An antibody Fv against a putative Se/S carrier protein-like domain

The surface this antibody Fv covers is formed mainly by two helical stretches and an adjoining loop, where charged side chains surround a small nonpolar patch. It belongs to a bacterial target, a putative Se/S carrier protein-like domain-containing protein. All structures and binding changes described here are a model's predictions, not measurements.

Target sequence: METAEYSVVLFYSTSNALQAEKLFKKTGVAIKLIPVPRQLSSDCGICLRFDRPDEPSVKAILEKKQIEIQGIHPI

Starting design: VH: EVQLVESGGGLVQPGGSLRLSCAASGYTFSNHQMHWVRQAPGKGLEWIGGIYARSGSTIFSPKFKGRFTISADTSKNTAYLQMNSLRAEDTAVYYCARRSWNLAFDYWGQGTLVTVSS VL: DIQMTQSPSSLSASVGDRVTITCRASSSDDYYLVHWYQQKPGKAPKLLIYSTDNLESGVPSRFSGSRSGTDFTLTISSLQPEDFATYYCQQSLDYTTFGQGTKVEIK

Residues are numbered sequentially along each chain. At the start, heavy-chain Q33, I59 and R99 meet the stretch from target K26 to G28, while heavy-chain Y52 and R54 reach target D54 and D51, respectively. Heavy-chain W101 and L103 rest on target A60 and I61, and the light chain meets target K26, I61, K64 and K65. Each variant makes one substitution in the parent, meaning the best design so far.

Light-chain L93F, in CDR-L3, underperforms the parent in silico. The leucine sits against target I61 and K65, but with phenylalanine the complex cannot be placed reliably. A larger, rigid ring may not fit against this part of the helix. Leucine stays.

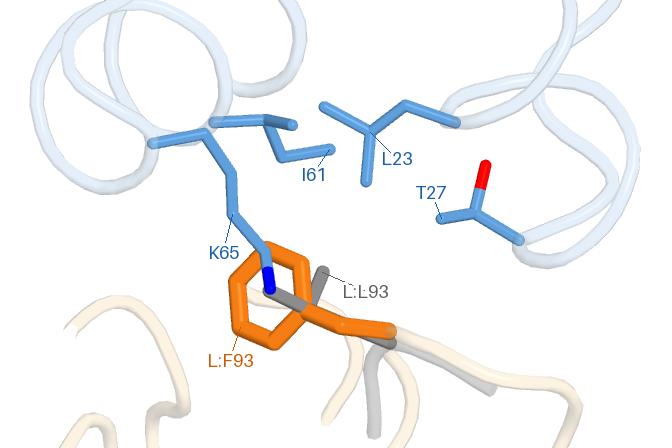
Light-chain L93F is shown with target L23, T27, I61 and K65, with the old side chain gray, the new one orange and target residues blue. Only one of the repeated predictions is pictured each time, with dashes for its possible hydrogen bonds; only those that persist from model to model count as bonds in the text.

Heavy-chain Y52L, in CDR-H2, is predicted to be tolerated, with essentially no change. The tyrosine lies against target D54 and hydrogen bonds to it, whereas leucine only grazes target A30. Giving up these contacts at no evident cost suggests that tyrosine contributes little in this parent. The substitution is not carried forward.

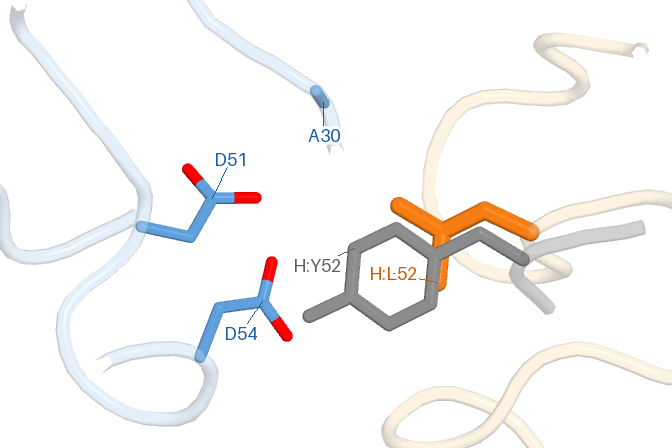
Heavy-chain Y52L is shown with target A30, D51 and D54.

Light-chain D94A, in CDR-L3, is predicted to be damaging. The aspartate forms a salt bridge with target K26, and the alanine variant has no dependable binding arrangement. Alanine cannot pair with lysine, so the negative charge plausibly helps position this loop. The parent keeps its aspartate.

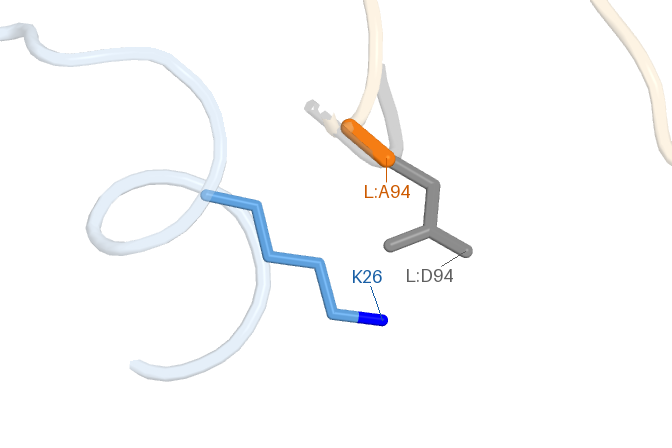
Light-chain D94A is shown with target K26.

Light-chain L33F, in CDR-L1, outperforms the parent in silico. Leucine contacts only target K64, while phenylalanine extends across target A60, I61 and K64. The broad ring probably covers more of the nonpolar helix face, including the hydrocarbon stem of the lysine. The predicted gain comes even though light-chain framework residue R67 now lies near the similarly charged target K64. This variant becomes the parent.

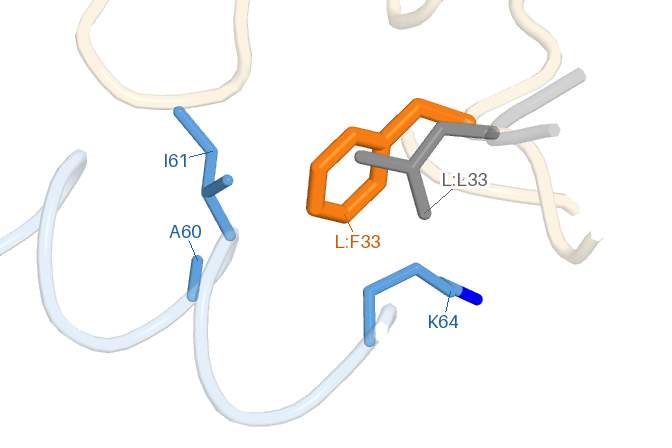
Light-chain L33F is shown with target A60, I61 and K64.

With heavy-chain S100E, in CDR-H3, the design underperforms in silico. Neither serine nor glutamate touches the target consistently. Light-chain R67 is no longer close to target K64, which should if anything ease repulsion, so the contacts do not explain the result. Serine is retained.

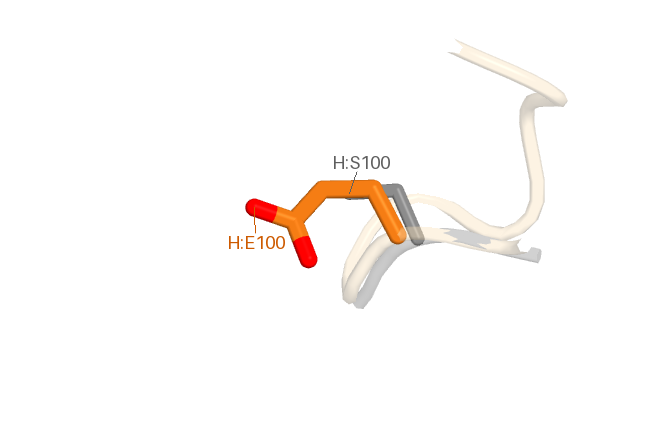
Heavy-chain S100E is shown, with no target residue close enough to draw.

Light-chain Y32F, in CDR-L1, is predicted to be damaging. Tyrosine just brushes target K64, and phenylalanine has no persistent contact. Elsewhere, heavy-chain R54 loses its salt bridge to target D51, and light-chain R67 parts from target K64. Removing the hydroxyl may shift how the whole Fv sits, since a contact on the other chain is affected. The parent is unchanged.

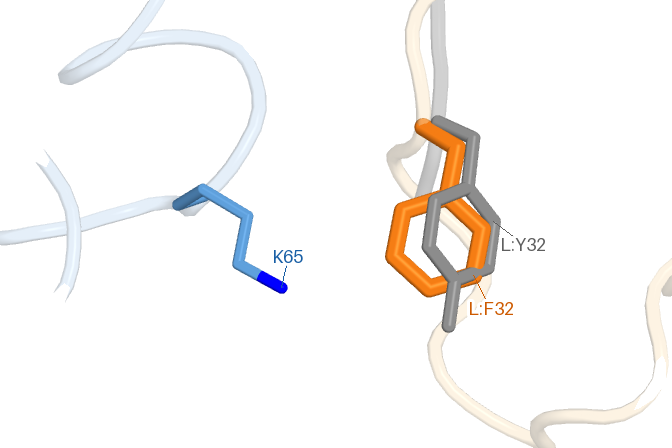
Light-chain Y32F is shown with target K65.

Light-chain Y31S, next door in CDR-L1, is predicted to be advantageous. Tyrosine simply leans on target K64. Serine contacts both target K64 and K65 and hydrogen bonds to the K64 backbone. A small polar side chain likely lets the loop approach the end of the helix, where backbone carbonyls are often free to accept hydrogen bonds. The substitution joins light-chain L33F in the parent.

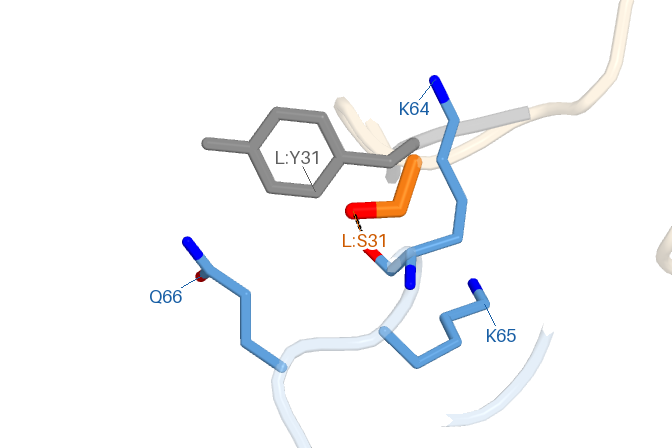
Light-chain Y31S is shown with target K64, K65 and Q66.

Heavy-chain R99L, in CDR-H3, underperforms in silico. Arginine hydrogen bonds to the backbone of target T27, which the shorter, nonpolar leucine scarcely reaches. Heavy-chain Q33 gains a hydrogen bond to that backbone and packing against target G28, and light-chain L93 picks up target K64. These additions apparently do not replace the long hydrogen bond donor, and arginine stays.

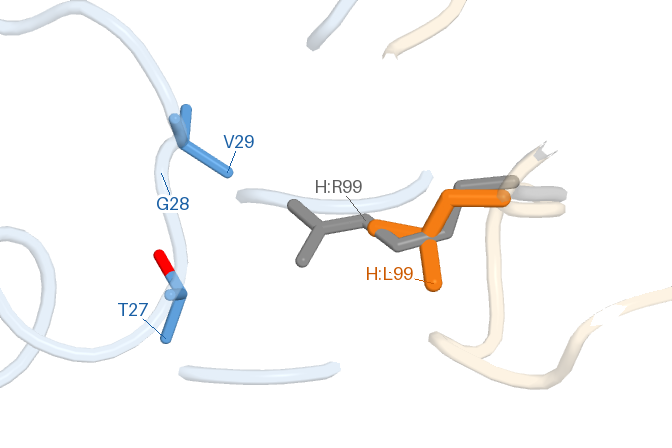
Heavy-chain R99L is shown with target T27, G28 and V29.

Heavy-chain Y52F is predicted to be damaging. In the current parent, the tyrosine lies against target A30 and D51 and hydrogen bonds to D51. Phenylalanine keeps only the packing against D51, leaving a nonpolar ring beside a carboxylate. The lost hydrogen bond may matter here, but leucine also lacks a hydroxyl and is tolerated in the starting design, so the cost probably depends on the parent or on side-chain shape. The variant is set aside.

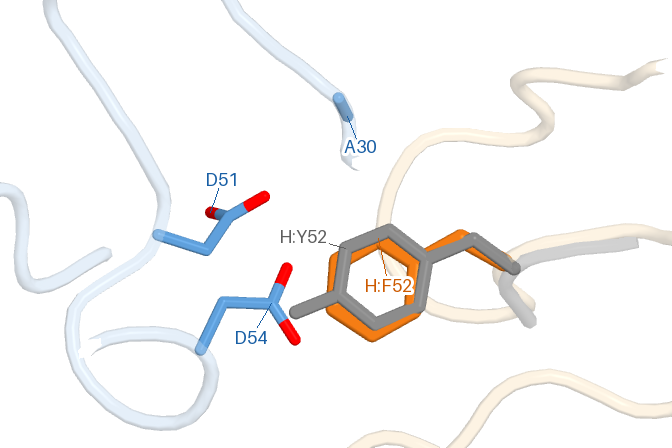
Heavy-chain Y52F is shown with target A30, D51 and D54.

The heavy-chain Y52K variant outperforms the parent in silico. Lysine gives up the contact with target A30, stays against target D51 and forms salt bridges with both target D51 and D54. A flexible, positively charged side chain seems to suit this acidic pair better than tyrosine, which bonds to one aspartate at a time, or leucine and phenylalanine, which bond to neither. Lysine is carried forward with the two light-chain substitutions.

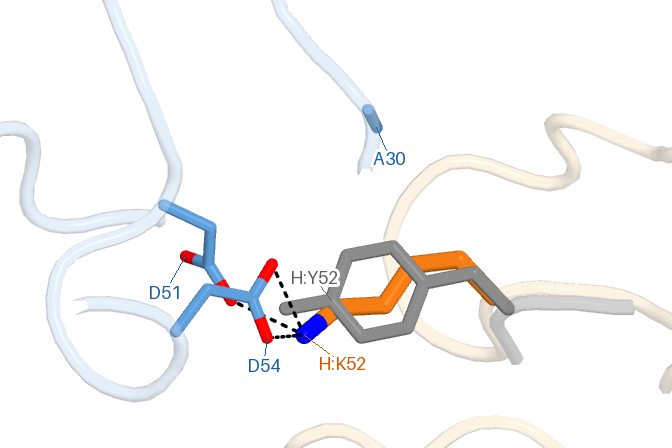
Heavy-chain Y52K is shown with target A30, D51 and D54.

Heavy-chain W101L, in CDR-H3, underperforms the new parent in silico. Tryptophan spans target P56 and A60 and makes a backbone hydrogen bond to target S57. Leucine preserves that bond and the proline contact but misses the alanine. Heavy-chain R54 also loses a salt bridge to target E2, heavy-chain L103 leaves target T27, and light-chain Y32 loses a backbone hydrogen bond to target K64. The large indole may help seat the surrounding loops, and it is kept.

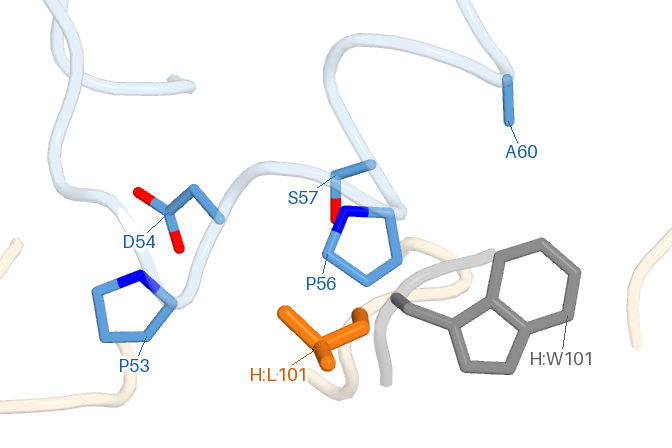
Heavy-chain W101L is shown with target P53, D54, P56, S57 and A60.

Light-chain Y95H, in CDR-L3, is predicted to be severely damaging. The parent has a hydrogen bond between the backbones of this tyrosine and target K26, while the variant yields no trustworthy placement. Histidine has the same backbone groups, so that contact alone does not explain the loss. The tyrosine side chain may support the shape of the loop, and it remains in the parent.

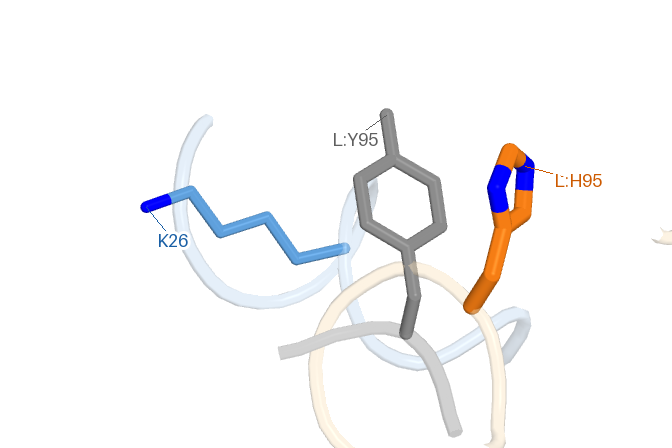
Light-chain Y95H is shown with target K26.

Heavy-chain R54F, in CDR-H2, underperforms by a wide margin in silico. Arginine forms salt bridges with target E2 and D51 and lies against target A4 and D51. Phenylalanine retains only the packing with D51. Heavy-chain K52 also loses its packing with target D51, as does heavy-chain W101 with target P56. Removing a positive charge from this acidic patch probably loosens the neighbouring contacts too. Arginine is retained.

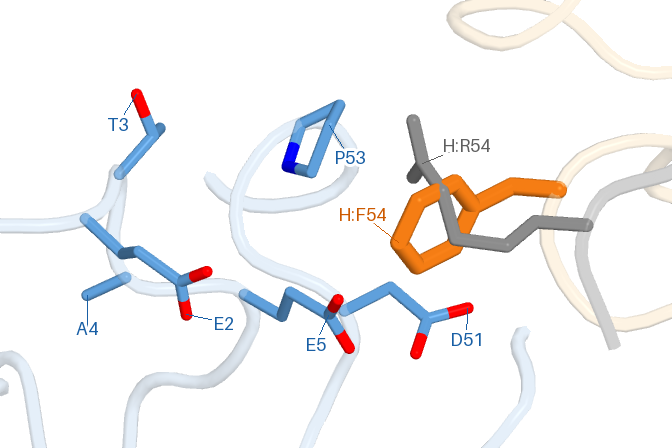
Heavy-chain R54F is shown with target E2, T3, A4, E5, D51 and P53.

Heavy-chain W101N is predicted to be damaging. Like leucine, asparagine keeps target P56 and the backbone hydrogen bond to target S57 but loses target A60. Heavy-chain Q33 gains packing with target G28, while heavy-chain S30 loses a hydrogen bond to target E2, and heavy-chain K52 and R54 lose packing with target D51 and A4, respectively. Polar and nonpolar replacements both fall short, which points to the size and reach of tryptophan. The parent stands.

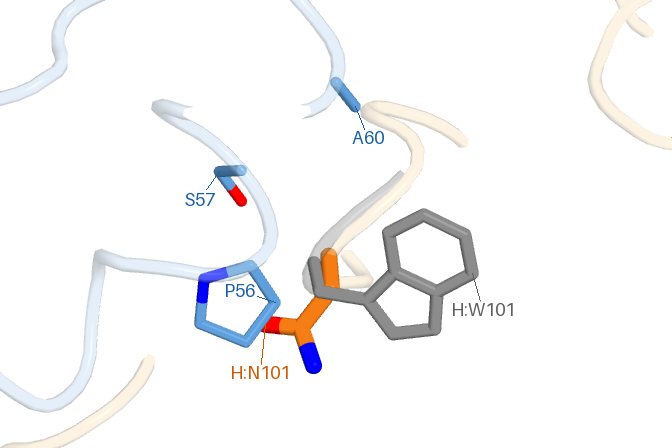
Heavy-chain W101N is shown with target P56, S57 and A60.

Light-chain Y32H is predicted to be tolerated, coming out about level with the parent. Tyrosine here makes a backbone hydrogen bond to target K64, whereas histidine has only a glancing contact with it, so that bond seems dispensable. Unlike phenylalanine, histidine keeps a polar group on its ring, which may explain their different outcomes, although the parents also differ. The substitution is not adopted.

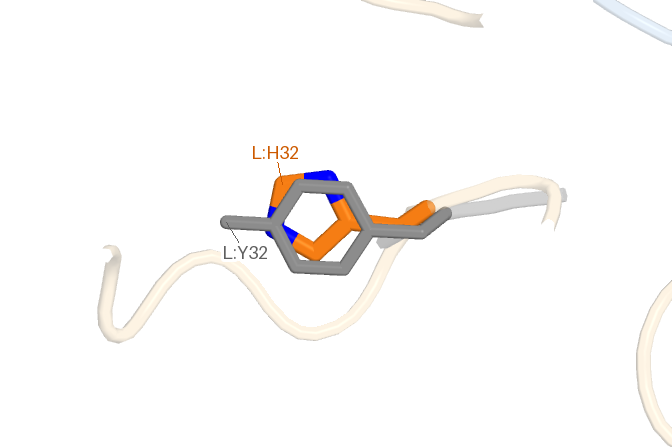
Light-chain Y32H is shown, with no target residue close enough to draw.

With light-chain D94R, the design greatly underperforms in silico. The aspartate makes only marginal contact with target K26 in this parent, yet the arginine variant cannot be positioned with confidence. A long positive side chain near target K25 and K26 would be expected to repel them. Together with the loss for alanine, this suggests that negative charge helps here even without a steady salt bridge. Aspartate stays.

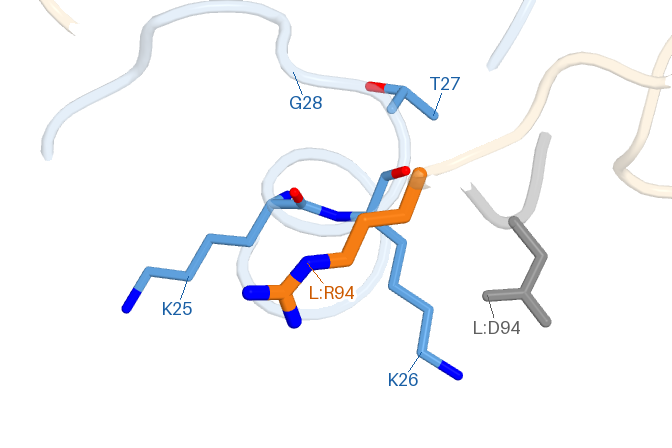
Light-chain D94R is laid onto the parent's pose, with target K25, K26, T27 and G28.

Light-chain F33Q is predicted to be strongly damaging. Phenylalanine covers target A60 and K64 in this parent, while glutamine only skims K64. Packing is also lost between heavy-chain K52 and target D51, heavy-chain R54 and target A4, and heavy-chain W101 and target A60. Since phenylalanine fares better than both leucine and glutamine, a broad nonpolar ring likely anchors the Fv on this helix. The variant is dropped.

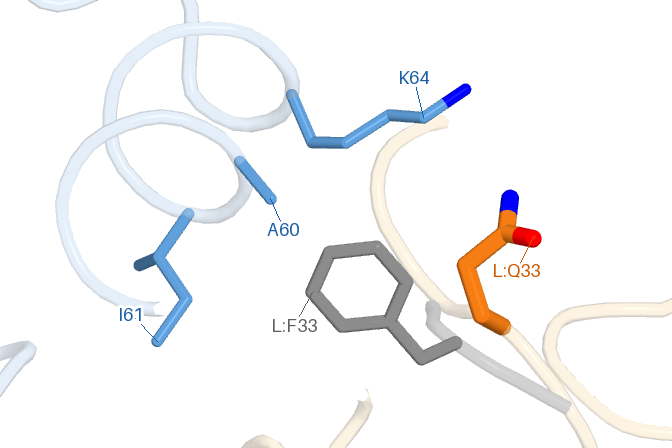
Light-chain F33Q is shown with target A60, I61 and K64.

The best design overall combines light-chain Y31S/L33F with heavy-chain Y52K. It far outperforms the starting design in silico, and its interface is predicted with confidence.

Final design: VH: EVQLVESGGGLVQPGGSLRLSCAASGYTFSNHQMHWVRQAPGKGLEWIGGIKARSGSTIFSPKFKGRFTISADTSKNTAYLQMNSLRAEDTAVYYCARRSWNLAFDYWGQGTLVTVSS VL: DIQMTQSPSSLSASVGDRVTITCRASSSDDSYFVHWYQQKPGKAPKLLIYSTDNLESGVPSRFSGSRSGTDFTLTISSLQPEDFATYYCQQSLDYTTFGQGTKVEIK

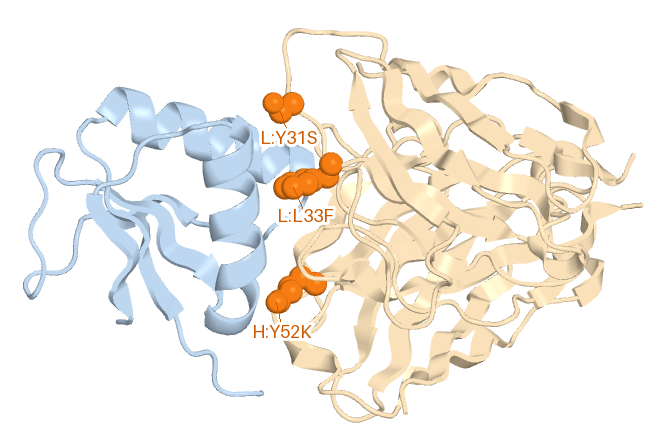
The final complex is shown with the target pale blue, the binder pale orange and the side chains that differ from the start as orange spheres.

On the acidic side of this target, the predictions favor long, positively charged side chains: lysine at heavy-chain 52 for target D51 and D54, and arginine at heavy-chain 54 for target E2 and D51. Near target K26 the preference reverses, with aspartate favored at light-chain 94. The helix face around target A60 calls for large aromatics, namely tryptophan at heavy-chain 101 and phenylalanine at light-chain 33, while leucine suits light-chain 93 beside target I61.

The predictions also favor keeping heavy-chain R99 and light-chain Y95, which hydrogen bond to the target backbone at T27 and K26. Serine is preferred to tyrosine at light-chain 31, although its direct contacts do not persist in the final model. Heavy-chain Q33, I59 and L103 also line the interface, but their preferences are untested. The changes to avoid are removing or reversing the matched charges, shrinking the two aromatic anchors, putting phenylalanine at light-chain 32 or 93 or histidine at light-chain 95, and introducing glutamate at heavy-chain 100.